# Tuning a minibinder against a Bosea DUF6968 protein

The starting design is a helical, 76-residue minibinder with no well-defined seat on its target, a DUF6968 domain-containing protein from Bosea. The structures and binding effects here, however plausible, are all computed rather than measured.

Target sequence: MIIIQRSLTYKVAAASVEIPITVHLPQHGKHDWSCAYDIAWPDGTRHGFGYGIDSTQALLLALHAIGTDIYTSDYHQSGQLYWERPGQGYGFPVPRTIRDLLIGEDARLFG

Starting binder: MSEEERRNIDVLAGELKEKFPEADPLEEFEKHKDEIKKIAAEDLGREITKRDMYLIRFGFETGQGPPNLQRVKEEQ

Co-folded model of the target and the binder:
């Protein structure tokens, strides 16, 4: 079940490609909670998870994983990936150890 | 990066977190950064990029690798 959706824009030459990001309802597993997410990159969808001791932590860590995946991607490094407006970040957090990668509004809100 | 490569980094990061257990994961990671990079290169069988180190940092700080989660190896 999808509970969160956001699309990024990736500009290629004169065209734009939408990059859907989806987060699924956290599920209780045998030992902990998992929260699946997908990032539909043009060269292949990333299927990841956040894990936690409860649904809140699993969701929160999935959002941090998304932020990390975006900022470490070649799409971000190209300078052609944005949400809403170029250069303003993507609205996903990252862990403390990765805050040096943040740009624009992400750096102000989560830095 | 393929899904398999990303998963291998997550597993490695979890193993490294168990190898270097300290109260502050950031300080522990920086203290052993060169050793961590060597271990990672041997485990992954390739050179370790800047991107790889950020992904290892993520798993190290957040505990998202299989040793911390165990469900991947136990559920089969």
């Amino acid at each position: 079940m999808i509970i969160i959706q956001r699309s990024l824009t990736y500009k290629v030459a004169a065209a734009s490609v939408e990059i859907p990001i989806t987060v699924h309802l956290p599920q209780h597993g045998k030992h902990d909670w998992s929260c699946a997410y997908d990032i539909a990159w043009p060269d292949g969808t990333r299927h990841g998870f956040g894990y936690g001791i409860d649904s809140t932590q699993a969701l929160l860590l999935a959002l941090h994983a998304i932020g990390t995946d975006i900022y470490t991607s070649d799409y971000h490094q190209s300078g052609q990936l944005y949400w809403e407006r170029p250069g303003q970040g993507y609205g996903f957090p990252v862990p403390r150890t990765i805050r040096d990668l943040l740009i624009g509004e992400d750096a102000r809100l989560f830095g | 990066m393929s899904e398999e490569e990303r998963r291998n980094i997550d597993v490695l990061a979890g193993e490294l977190k168990e190898k270097f257990p300290e109260a502050d994961p950031l300080e522990e990671f920086e203290k052993h950064k060169d050793e961590i990079k060597k271990i990672a290169a041997e485990d992954l069988g390739r050179e370790i990029t800047k991107r790889d180190m950020y992904l290892i940092r993520f798993g190290f700080e957040t505990g998202q690798g299989p040793p911390n989660l165990q469900r991947v190896k136990e559920e089969q």

Each design applies one or two swaps to the baseline, meaning the best binder so far, and is judged against it.

## The binder's helical framework

With Arg51Lys and Phe58Val, both in helix 3, the binder is expected to bind less tightly. The first swap keeps a positive charge, while the second trades an aromatic ring for a small branched side chain. Neither version docks convincingly, so contacts can't explain the drop or say which swap is responsible.

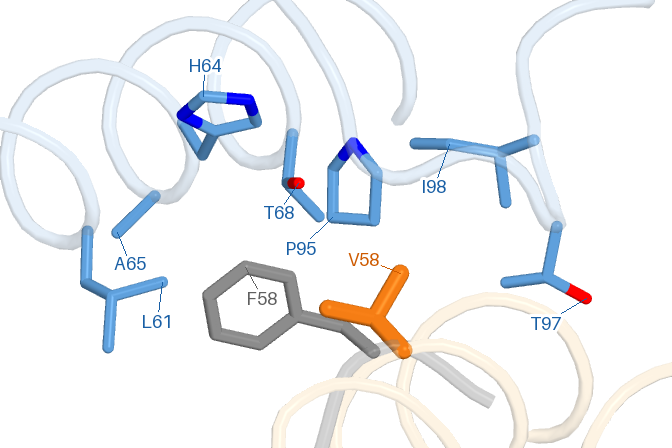
Phe58Val with target Leu61, His64, Ala65, Thr68, Pro95, Thr97 and Ile98, showing the old side chain in gray, the new one in orange and target residues in blue. Only one of the repeated predictions is pictured each time, with dashes for its possible hydrogen bonds; the text counts only contacts that most of the models share.

On this prediction, Arg6Tyr in helix 1 would make binding weaker. A flexible, charged side chain becomes a neutral ring, but the binder's placement is still too uncertain to interpret that. The starting design remains the baseline.

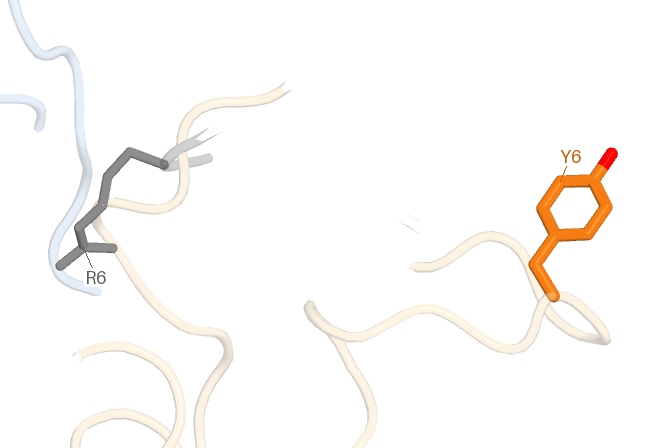
Arg6Tyr, with the old binder overlaid on the new pose and no target residue near enough to draw.

The model says Pro67Ile, in helix 4, strengthens the interface with the target. The binder now has a defined position, with Ile67 resting against Tyr51 on one of the target's strands. Isoleucine offers that ring a good hydrophobic surface, and replacing proline restores a backbone NH that may steady the helix. Either effect could contribute. Ile67 goes into the baseline.

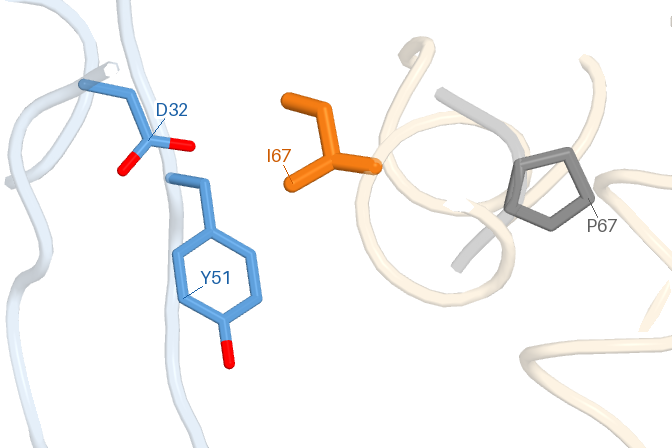
Pro67Ile with target Asp32 and Tyr51, the old binder overlaid on the new pose.

## Along the target's strands and helices

Arg6Tyr again, now alongside Ile67: likely a poorer binder than the baseline. Here the binder's Arg6 lies against target Arg46, an awkward pairing of like charges, but it also forms a salt bridge with Asp69 on a target helix. Tyr6 keeps the contact with Arg46 and loses the bridge, while the binder's Glu3 shifts its packing from Arg46 to target His47. My inference is that the bridge is worth more than relief from the repulsion.

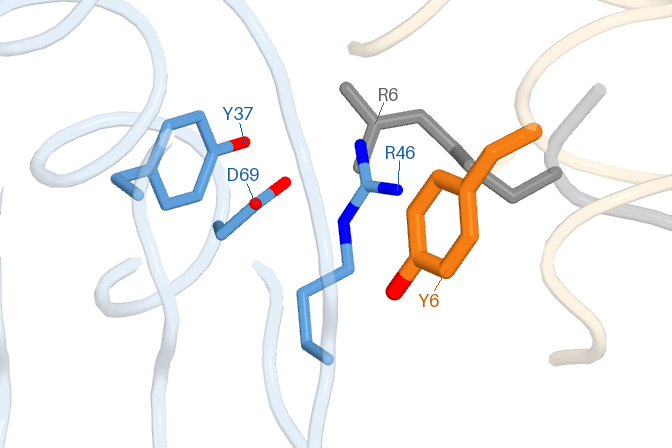
Arg6Tyr with target Tyr37, Arg46 and Asp69.

Binding after Thr62Ser, in helix 3, is predicted to be weaker. The binder's Thr62 nestles against target Leu61 and Pro95, and with serine the pose becomes uncertain. Serine keeps the hydroxyl but lacks the methyl group, which suggests that this small piece of nonpolar surface matters between two hydrophobic neighbors.

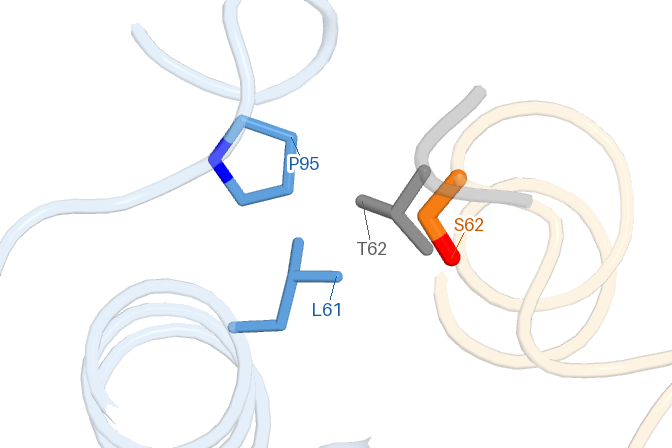
Thr62Ser with target Leu61 and Pro95.

I'd call Gln64Asp, in helix 4, a predicted loser for binding the target. The binder's Gln64 hydrogen-bonds to the backbone of target Tyr51 and lies against both that residue and Leu61. Asp64 holds no lasting contact. Aspartate is shorter, charged and lacks glutamine's amide hydrogen-bond donor, so it probably can't reach or satisfy the same site.

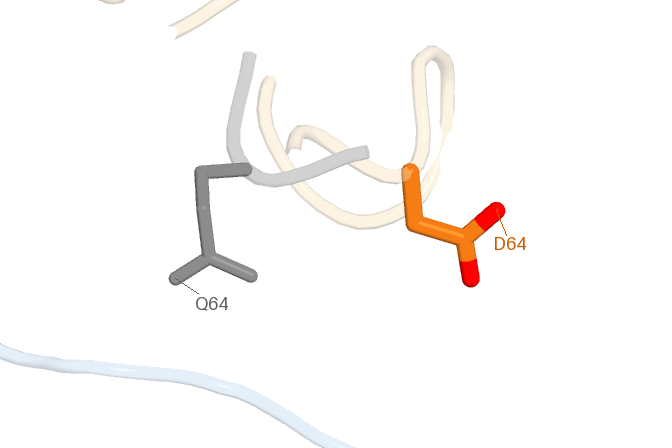
Gln64Asp, with the old binder overlaid on the new pose and no target residue near enough to draw.

With Glu74His, near the end of helix 4, the binder is expected to bind much less tightly. Its Glu74 only grazes His31 in a target loop, yet the histidine version has no reliable placement. So light a contact doesn't explain so large a loss.

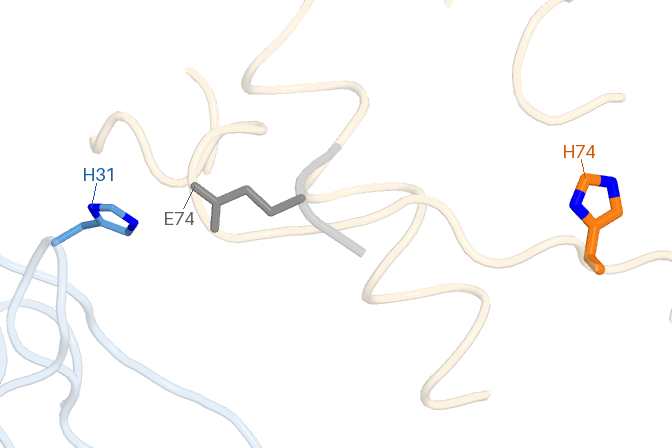
Glu74His with target His31, the variant overlaid on the earlier design's pose.

On this prediction, Arg6Gln together with Leu55Asn would make binding far weaker. Glutamine can't reproduce Arg6's salt bridge to target Asp69. Leu55, in the binder's helix 3, only brushes target Thr68, Asp69 and Thr72, though a polar asparagine there could also unsettle the binder's own fold. The pair leaves no defined pose, and I can't divide the blame.

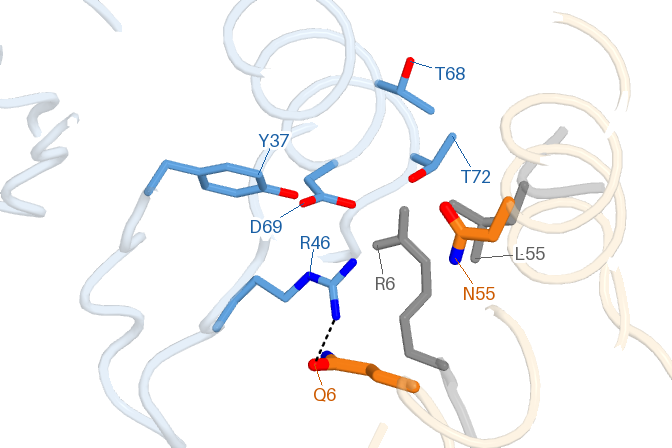
Arg6Gln and Leu55Asn with target Tyr37, Arg46, Thr68, Asp69 and Thr72.

The model says Phe58Arg greatly weakens the interface with the target. From helix 3, the binder's Phe58 covers His64, Ala65 and Thr68 on a target helix, plus Pro95 and Ile98 in a target loop. With arginine, the binder no longer settles in place. A broad nonpolar ring suits this largely uncharged patch, whereas burying a positive charge there is probably costly.

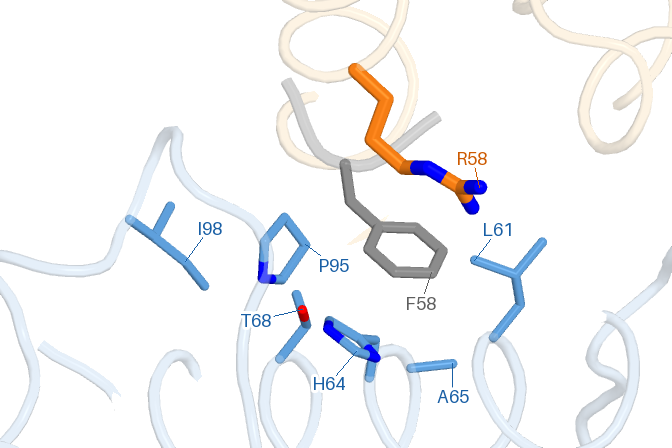
Phe58Arg with target Leu61, His64, Ala65, Thr68, Pro95 and Ile98.

Arg6Thr in the binder: likely a much poorer binder than the baseline. Threonine has neither the charge to pair with target Asp69 nor much reach toward Arg46, and the docking becomes uncertain. Tyrosine on this same baseline at least kept the Arg46 contact, which may be why it costs less.

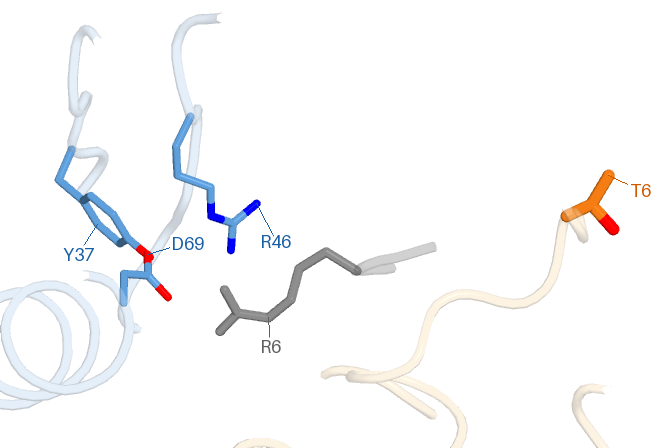
Arg6Thr with target Tyr37, Arg46 and Asp69, the variant overlaid on the earlier design's pose.

Binding after Asn68Ile, in helix 4, is predicted to be far stronger. The binder's Asn68 hardly reaches target Tyr51, whereas Ile68 packs against it beside Ile67. Two adjacent isoleucines plausibly shield the ring from water better than one isoleucine and a polar amide. The binder's Phe58 gives up its contact with target Ile98, evidently an affordable loss. The baseline now carries both Ile67 and Ile68.

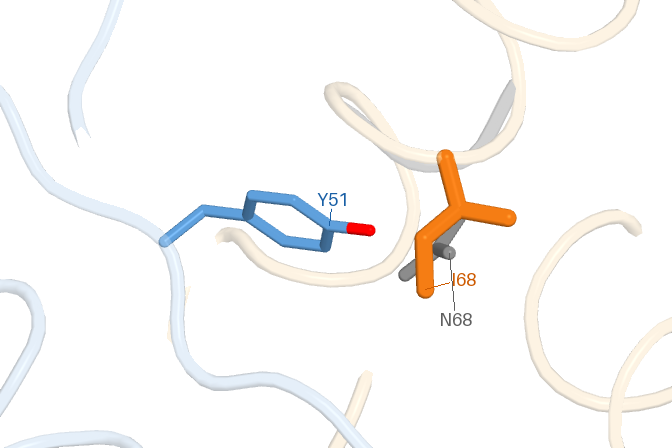
Asn68Ile with target Tyr51.

I'd call Glu3His with Ile67Val a heavy loser for predicted binding. In helix 1, the binder's Glu3 lies against target Arg46, forms a salt bridge with it and hydrogen-bonds to the backbone of His47. His3 merely skims Thr45 and Arg46. Val67 still packs against target Tyr51, and the binder's Arg51 even gains a salt bridge to target Asp74. The lost Glu3 interactions are the more obvious suspect, but the smaller valine may contribute too.

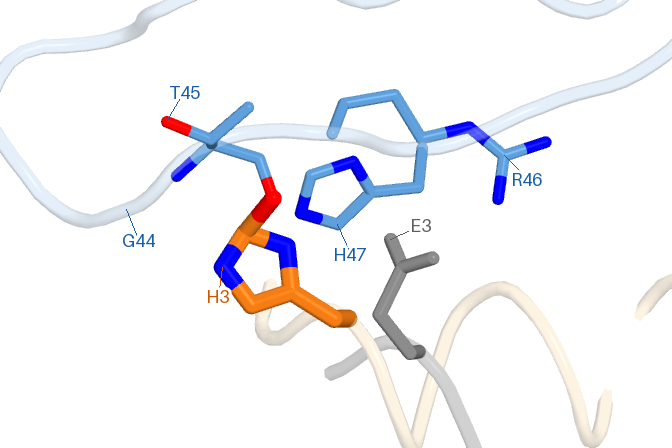
Glu3His with target Gly44, Thr45, Arg46 and His47.

## The target's Pro95 loop and its surroundings

With Arg6Tyr and Glu61Tyr, the binder is expected to bind much less tightly. Its Glu61, in helix 3, lies along target Pro95, Arg96 and Thr97, hydrogen-bonding to the backbone of the latter two and to Thr97's side chain. A carboxylate is well suited to gathering such donors, and a bulky phenol is a poor stand-in. The variant has no settled pose. Since Arg6Tyr already looks harmful alone, Glu61Tyr's share is unknown.

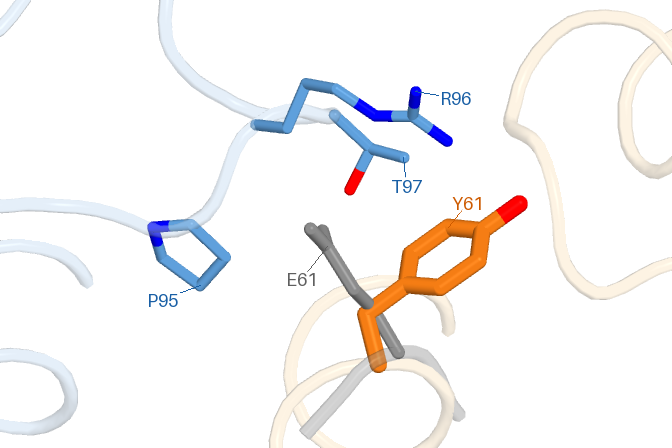
Glu61Tyr with target Pro95, Arg96 and Thr97, the variant overlaid on the earlier design's pose.

On this prediction, Arg6Leu with Glu61Pro would make binding far weaker. Leucine can't form the bridge to target Asp69. Proline has no side-chain groups to hydrogen-bond with the target loop, and it may also kink helix 3. Again there is no dependable pose, and either swap could account for that.

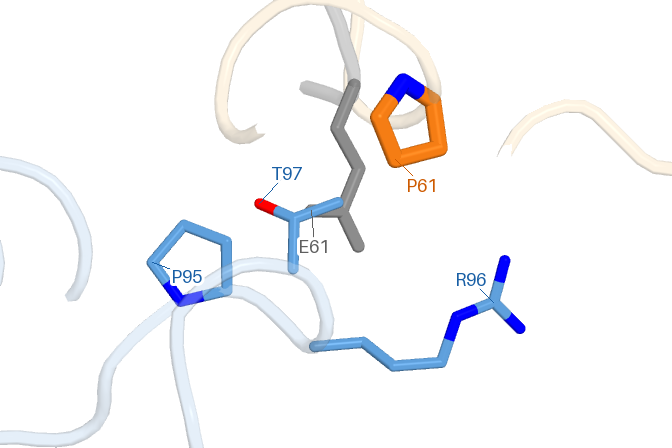
Glu61Pro with target Pro95, Arg96 and Thr97.

The model says Lys17Leu with Ile67Ala sharply weakens the interface with the target. The binder's Lys17, in helix 1, has no persistent target contact, while alanine removes most of the surface that Ile67 presents to target Tyr51. The binder's position becomes uncertain. I suspect the loss of packing, though an effect of Leu17 on the fold can't be excluded.

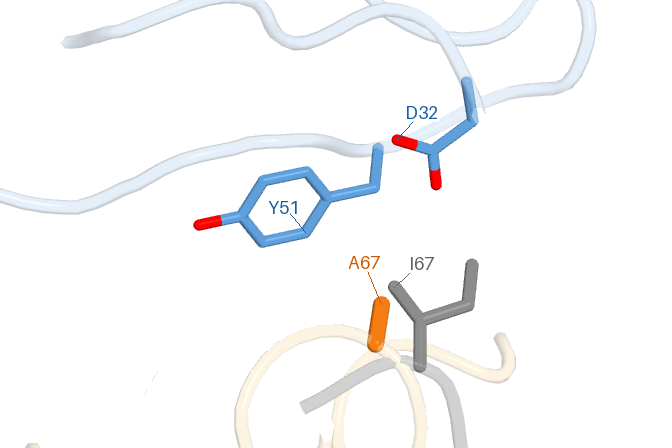
Ile67Ala with target Asp32 and Tyr51.

Pro25Glu and Arg51Lys in the binder: likely a better binder than the baseline. Pro25, in a binder loop, makes only glancing contact with target Arg96 and Thr97, whereas Glu25 forms a salt bridge with Arg96. In helix 3, Lys51 keeps arginine's packing against target Thr72 and trades a hydrogen bond to that residue's backbone for a salt bridge with Asp74 and a hydrogen bond to Gln77.

The neighbors adjust as well. The binder's Arg57 gains a hydrogen bond to target Thr97, its Asp24 and Leu26 lose their salt bridge and packing with Arg96, and its Tyr54 leaves Thr72. Glu25 thus takes over an existing charge pairing rather than simply adding one. Both swaps are kept, and neither can be credited alone. Arg51Lys also appeared in the first design, but with a different partner swap and no defined pose.

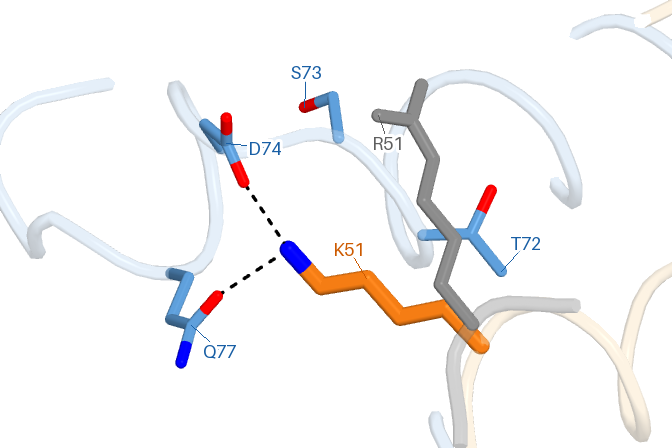
Arg51Lys with target Thr72, Ser73, Asp74 and Gln77.

## The whole interface

That last design is the best overall, carrying Pro25Glu, Arg51Lys, Pro67Ile and Asn68Ile. It is predicted to bind far better than the start, and its modeled interface is well defined.

Final binder: MSEEERRNIDVLAGELKEKFPEADELEEFEKHKDEIKKIAAEDLGREITKKDMYLIRFGFETGQGPIILQRVKEEQ

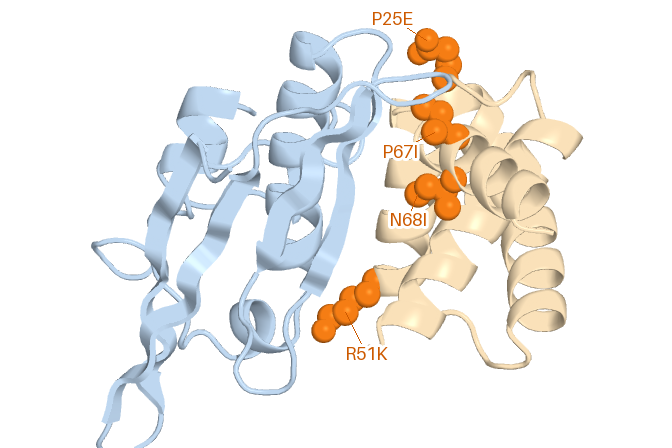
The final complex, with the target in pale blue, the binder in pale orange and side chains that differ from the start as orange spheres.

The predictions favor covering target Tyr51 with substantial hydrophobic side chains, here isoleucines at binder positions 67 and 68, with Gln64 reaching its backbone. They also favor an aromatic ring at binder position 58, against target His64, Ala65, Thr68 and Pro95, and threonine's methyl at position 62, beside target Leu61 and Pro95.

Around that core, they favor complementary charges. The binder's Arg6 pairs with target Asp69 and outperforms the single swaps tried there, despite sitting near Arg46. With support only from paired swaps, the predictions also lean toward Glu3 facing target Arg46, Glu25 facing Arg96, Lys51 facing Asp74, and Glu61 hydrogen-bonding to the Arg96–Thr97 loop. In the final model, the binder's Tyr54 packs against target Ile98, Asp100 and Leu101, and its Arg71 bridges to Asp32, though neither position was varied.

On the binder side, the predictions argue against proline at 67, a positive charge at 58, serine at 62, aspartate at 64 and neutral replacements at 6. They also disfavor histidine at 74, a reminder that a residue with little target contact isn't necessarily free to change.